The starting design is a 64-residue minibinder that lies against an Lrp/AsnC family transcriptional regulator from the DPANN group. All of the complexes described here are models, and every binding outcome is predicted from them rather than measured.

Target sequence: MEQNIDEKDRKILKVLEDHGEYTTRQIHKKTLIPPTTIHNRIRRMKKGDIIRKFTVELDDSKVGRGFSAYVLISANLQALKQKKKTQYDLAKEIRRMYFIERVDVVSGGTDLVAIVRVKDVEEFDKILLGKLQLLEGIEKTQSLIVIHKTQ

Starting design: HPYTAAEVDHIKRVLERRARRNPFVELHVIDLDPDGNSPILIYTANLDKSDPAAVARRKAAVAQ

A model of the two together, with the target as the first chain:
């Protein structure tokens, strides 16, 4: 199963990254690639998991998630080891929480970085202290409050 | 879409009030003023998991 992409694939993907809702005809208008080719290329890229899914980008403030923070998480690795868990297991637990948009295991002075999106500062404080901070294996969090989102 | 100065002040006051009531949290405010309404807000939480009473107190404090 070949996963290579060529220049025509890249042109199609570039249009789709900006206009995921475009039809084959609209992509053709932008790229001048024949519609049949576009259809076949998209189908192949879906089957090959180059295109994993189509989704939407939302205005978070209009859907009740306008408060954001980057949360730097220090893990207690000894406590995790005693429970036979790794930081990767902890990241999976964190990722399942409704207020977590993303969490990554990172290197350096911090063990994980998460993006939290909630309605307001009151909800943030409640879920930070009442849910996230209480997970076994989390020692310390530092939350960088987002006050301006760049579009 | 940036928060207004009033909205930032509200966020700061909410977190300051929590930090005053809850010894396991701390708010750091750094006023770098290139535009007058962009302070750096760092909210730190450090829960001592070796003491169940401390964990219970923090859970109770969050509920308030």
């Amino acid at each position: 199963m070949e996963q290579n992409i060529d220049e025509k694939d890249r042109k199609i993907l570039k249009v789709l990254e900006d206009h995921g809702e475009y039809t084959t005809r609209q992509i053709h208008k932008k790229t001048l690639i024949p519609p049949t080719t576009i259809h076949n290329r998209i189908r192949r890229m879906k089957k090959g998991d180059i295109i994993r899914k189509f989704t939407v980008e939302l205005d978070d403030s209009k859907v009740g998630r306008g408060f954001s923070a980057y949360v730097l998480i220090s893990a207690n690795l000894q406590a995790l080891k005693q429970k036979k868990k790794t930081q990767y297991d902890l990241a999976k637990e964190i990722r399942r929480m409704y207020f977590i948009e993303r969490v990554d295991v990172v290197s350096g002075g911090t063990d994980l970085v998460a993006i939290v999106r909630v309605k307001d500062v009151e909800e943030f404080d409640k879920i930070l202290l009442g849910k996230l901070q209480l997970l076994e294996g989390i020692e310390k969090t530092q939350s960088l409050i987002v006050i301006h989102k760049t579009q | 879409h940036p928060y207004t100065a009033a909205e930032v002040d509200h966020i700061k006051r909410v977190l300051e009030r929590r930090a005053r009531r809850n010894p396991f949290v701390e708010l750091h405010v750094i006023d770098l003023d290139p535009d007058g309404n962009s302070p750096i807000l760092i909210y730190t939480a450090n829960l001592d998991k070796s003491d169940p009473a401390a964990v219970a107190r923090r859970k109770a404090a969050v509920a308030q």

The binder's second strand pairs with a target strand, with backbone hydrogen bonds from Leu41, Tyr43 and Ala45 to target Ile145, Ser143 and Thr141. Its first helix sets Ile11, Val14 and Leu15 against target Val121, while Arg18 forms a salt bridge with target Asp125. Near the N-terminus, Tyr3 lies along target Ile147, and the second helix reaches target Gly130 and Leu134. Each mutant is built on and compared with the best design so far, called the template.

The first mutant, K59E, scores level with the template. Lys59, in the second helix, rests against target Leu134, whereas glutamate makes no lasting contact. The contact and the positive charge both appear dispensable, and the template is unchanged.

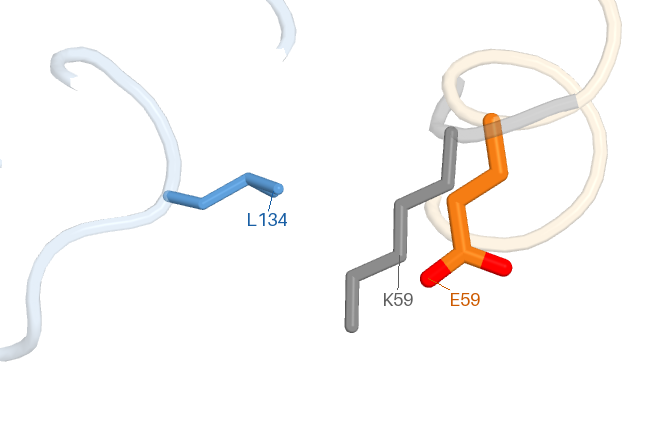
K59E beside target Leu134, with the old side chain in gray, the new one in orange and the target's residues in blue. Dashes in these pictures mark polar contacts in a single prediction; the text goes by what most predictions agree on, which may be fewer bonds.

H1Y/F24Y/V62I also ranks about the same and is not kept. Position 1 only grazes the target with either side chain, and loop position 24 has no steady contact. Ile62 adds target Leu129 to the Gly130 contact made by valine, and Arg18 reaches Leu129 too. However, Val8 loses target Ile147, Leu15 loses Ile145, and Leu41 gives up its backbone hydrogen bond, so gains and losses may cancel.

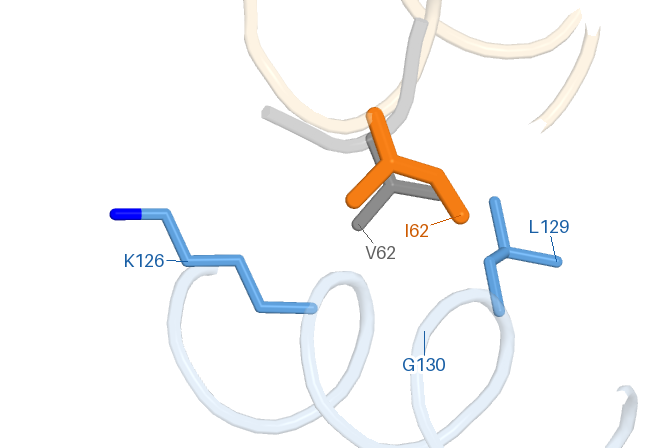
V62I with target Lys126, Leu129 and Gly130.

L15E/F24W/L47M scores far below the template, and the model cannot place it reliably on the target. Leu15 normally sits against target Val121 and Ile145, where a carboxylate would shed water without finding an opposite charge. That is a plausible cause, but the larger ring at position 24 and the replacement of Leu47, which touches target Gln133, cannot be separated from it.

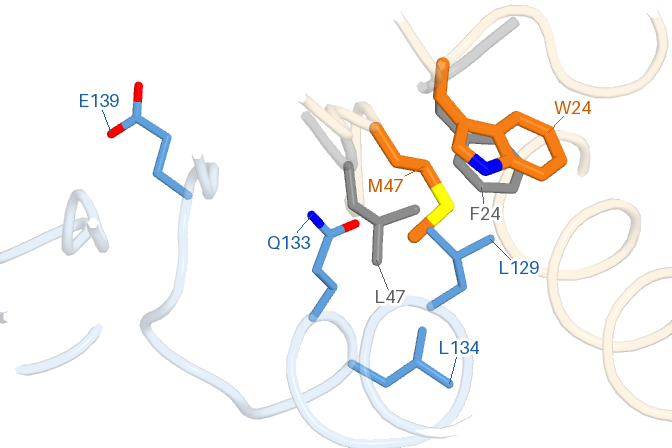
L47M and F24W with target Leu129, Gln133, Leu134 and Glu139.

L15N/L41H/A45F likewise ranks much lower, with no dependable binding mode. It puts polar groups in place of both leucines that cover target Ile145. It also puts a bulky ring at position 45, where alanine fits against target Gln133 within the paired strand. Lost hydrophobic contact, crowding or both could be responsible.

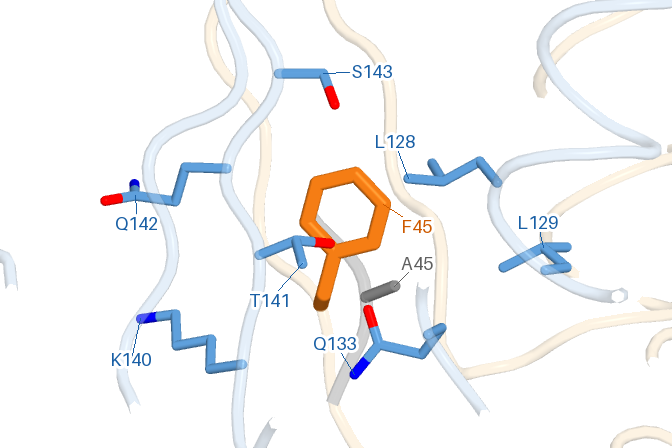
A45F, overlaid on the template's pose, with target Leu128, Leu129, Gln133 and Lys140 through Ser143.

With N37E, the ranking is essentially unchanged, and the template stays. Neither asparagine nor glutamate in this loop holds a contact with the target, so the added charge probably just faces solvent.

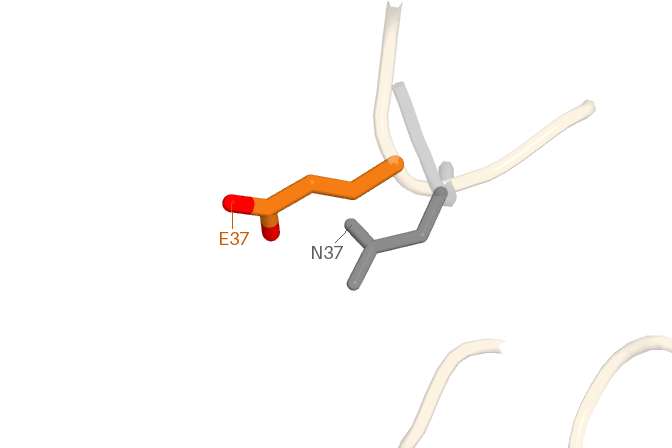
N37E, with no target residue near enough to be drawn.

Y43K scores below the template, and its placement becomes uncertain. Besides pairing through its backbone, Tyr43 hydrogen-bonds to target Asp125 and lays its ring against Leu128. Lysine could in principle pair with the aspartate, but a flexible, charged chain is presumably a poor substitute for a flat ring with a well-placed hydroxyl.

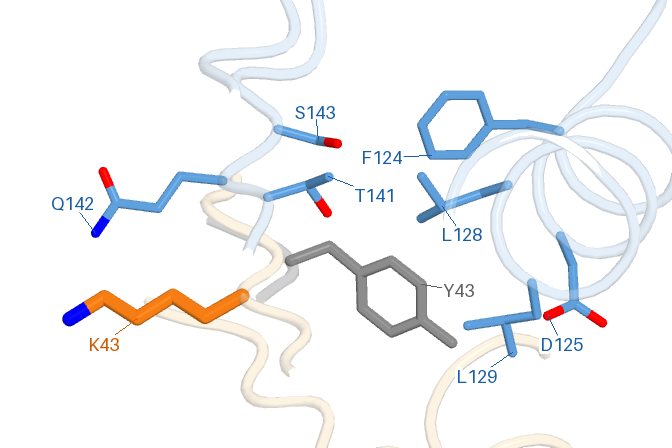
Y43K with target Phe124, Asp125, Leu128, Leu129 and Thr141 through Ser143.

Next door, I42D ranks lower and also lacks a trustworthy pose. Ile42 leans on target Leu144, and its branched side chain is well suited to a strand. Aspartate is short, charged and a poor strand former, so it may weaken both the contact and the structure supporting it.

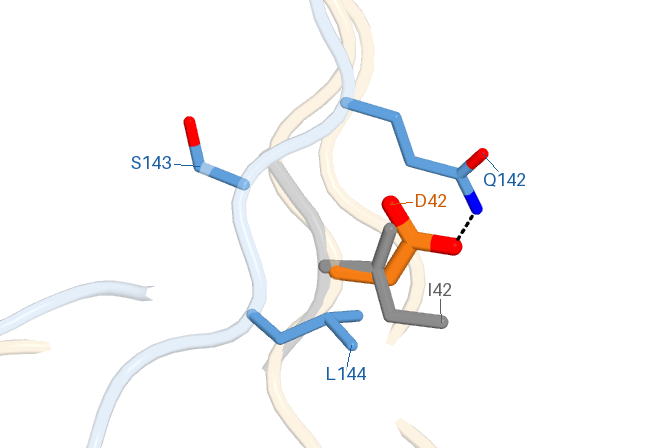
I42D with target Gln142, Ser143 and Leu144.

The mutant I11V/R18W/N46D scores below the template, again without settling convincingly on the target. Valine shortens a side chain that touches target Phe67 and Val121, and tryptophan cannot form the salt bridge with Asp125. Aspartate replaces an asparagine that lies against target Lys140, an apparently favorable charge match but one close to Glu139. The effect of each mutation remains unresolved.

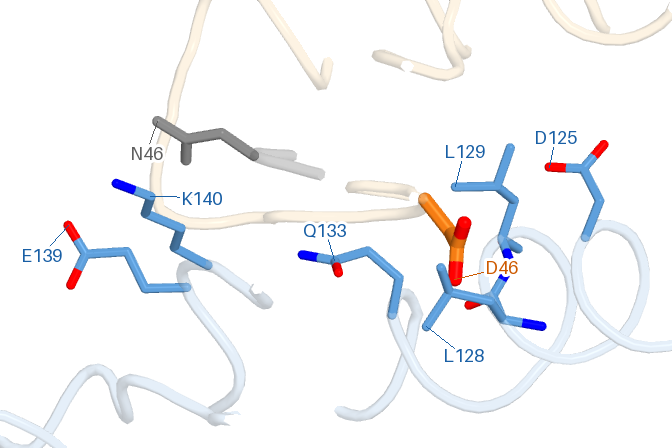
N46D, overlaid on the template's pose, with target Asp125, Leu128, Leu129, Gln133, Glu139 and Lys140.

P39F/I42L/V62S ranks lower as well, and no well-defined complex emerges. Pro39 only brushes target Ile147, but its rigidity may shape the loop leading into the second strand. Leucine changes the branching of the side chain that meets target Leu144, and serine makes the contact with Gly130 smaller and more polar. None can be blamed individually.

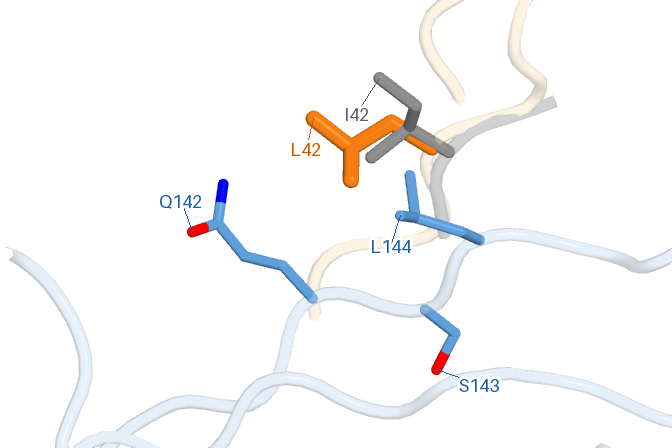
I42L with target Gln142, Ser143 and Leu144.

V14F scores above the template. Valine at this position in the first helix touches only target Val121, whereas phenylalanine keeps that contact and extends to Glu122 and Asp125. The ring probably helps by covering more of the target helix, including the nonpolar stems of its acidic side chains. This mutant becomes the template.

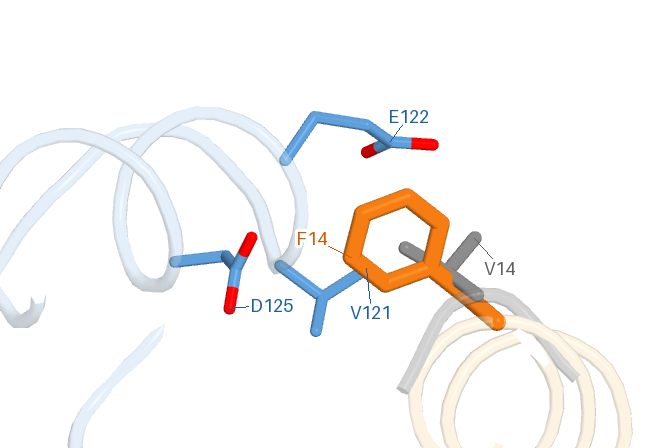
V14F with target Val121, Glu122 and Asp125.

At the same position, F14N ranks lower than the new template. Asparagine still touches target Val121 and hydrogen-bonds to Glu122, but no longer reaches Asp125. Meanwhile, His10 loses its own hydrogen bond to Glu122, and Ile11 loses Val121. New contacts from Arg18, Tyr43 and Lys59 do not make up the difference, which suggests that broad nonpolar coverage matters more here than a hydrogen bond. Phe14 stays.

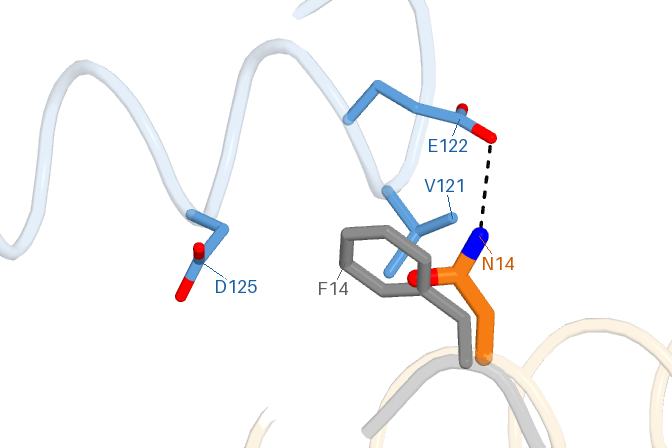
F14N with target Val121, Glu122 and Asp125.

P2R/F14V/R58F scores far above the template and replaces it. Arg2 lies against target His148 as proline did, and the restored Val14 again touches only Val121. In the outgoing template, Arg58 of the second helix contacts target Leu129 and hydrogen-bonds to its backbone and to Gln133. Phe58 trades those bonds for packing across Leu129, Gln133 and Leu134, a largely hydrophobic patch that should suit a ring. Elsewhere, Tyr3 gains target Phe67, Arg18 gains Leu129 and Ile42 gains Gln142, while Val8 and Thr44 lose contacts.

Because valine ranked below phenylalanine at position 14, the gain probably comes from the other mutations. The contacts point toward Phe58, but no mutant separates it from Arg2.

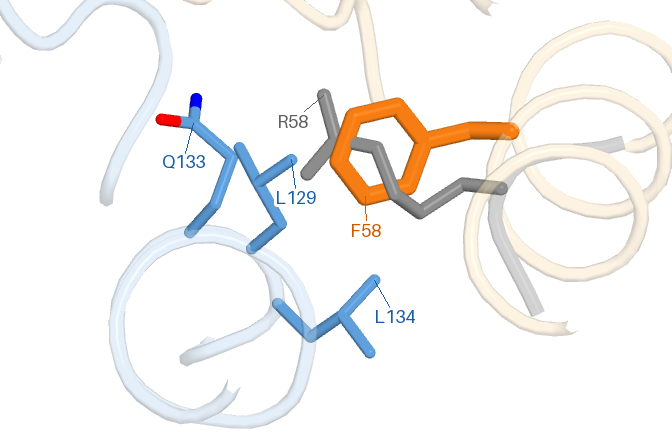
R58F with target Leu129, Gln133 and Leu134.

N46W neither rises nor falls appreciably in rank. Tryptophan retains the asparagine's contact with target Lys140 and adds Glu139. These charged, flexible side chains may offer a large ring little to bury, and Asn46 is retained.

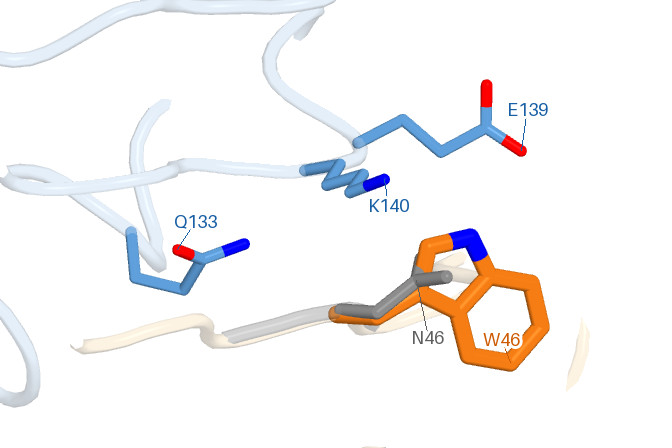
N46W with target Gln133, Glu139 and Lys140.

H1Y/I11L/F58V scores below the template. Tyr1 keeps the backbone hydrogen bond that histidine now makes to target His148 and adds one to Lys149, while Leu11 touches Phe67 and Val121 as isoleucine did. Val58 still meets target Leu129 and Leu134 but loses Gln133. Tyr3 also loses Phe67, although Phe24, Leu47 and Val62 pick up contacts. The drop fits a preference for a large ring at position 58, though the other mutations may contribute.

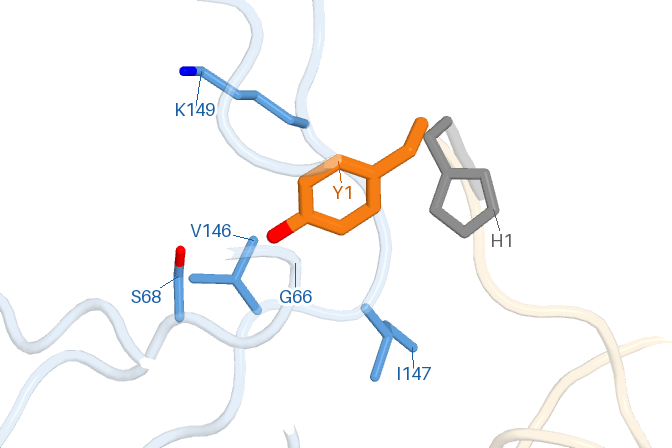
H1Y with target Gly66, Ser68, Val146, Ile147 and Lys149.

I42M scores on a par with the template and is not adopted. Isoleucine packs against target Gln142 and Leu144, whereas methionine merely skims Gln142 and Ser143. Close packing on Leu144 therefore seems optional in this template. The earlier result with aspartate may reflect its charge or poor strand propensity more than the lost contact.

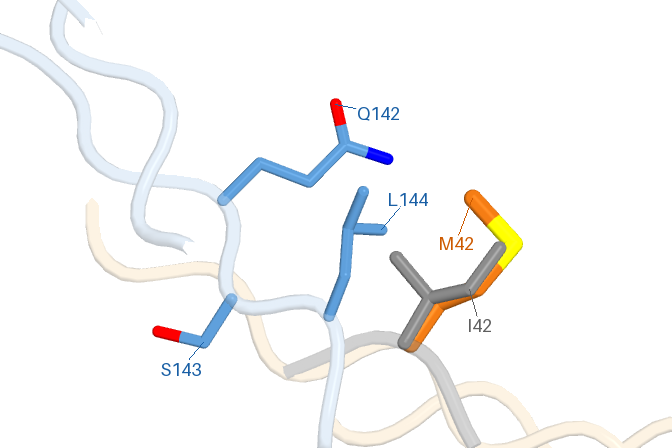
I42M with target Gln142, Ser143 and Leu144.

For Y3F, the ranking again holds steady, and Tyr3 remains. Removing the hydroxyl eliminates a hydrogen bond to the backbone of target Gly66. The ring still lies against Phe67 and Ile147, and the backbone bond to Ile147 survives, so the hydroxyl appears to add little.

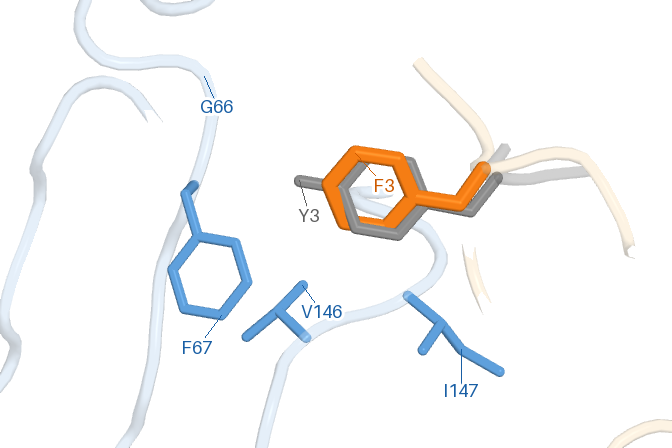
Y3F with target Gly66, Phe67, Val146 and Ile147.

The best design overall is the P2R/F14V/R58F mutant, which differs from the start only by P2R and R58F. It ranks far higher than the starting design, and its interface is predicted with confidence.

Final design: HRYTAAEVDHIKRVLERRARRNPFVELHVIDLDPDGNSPILIYTANLDKSDPAAVARFKAAVAQ

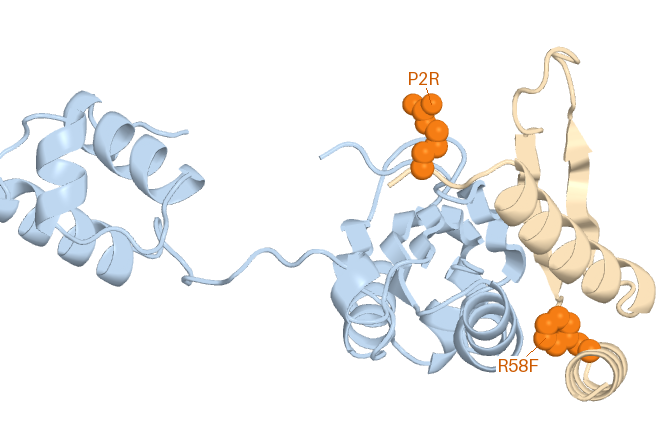
The final complex, with the target in pale blue, the binder in pale orange and the side chains that differ from the start as orange spheres.

The predictions favor a binder that pairs a strand with the target around Thr141 and Ser143 and covers the neighboring hydrophobic surface. Tyr43 supplies both a ring for target Leu128 and a hydroxyl for Asp125. The top-ranking design also has phenylalanine at position 58 over target Leu129 and Leu134, arginine at position 2, and a ring at position 3 against target Phe67 and Ile147, where tyrosine and phenylalanine serve about equally. Around target Val121, the models favor nonpolar residues at binder positions 11, 14 and 15, with Arg18 bridging to Asp125 nearby. Phenylalanine outranks valine and asparagine at position 14, but is untested alongside Phe58.

The clearest mutations to avoid are lysine at position 43 and aspartate at position 42. Polar residues at 15 or 41, bulk at 45, loss of Arg18 and a small residue at 58 are also suspect, although each appears only in combination with other mutations. Added charge at position 37, charge reversal at 59 and a larger side chain at 46 bring no predicted benefit.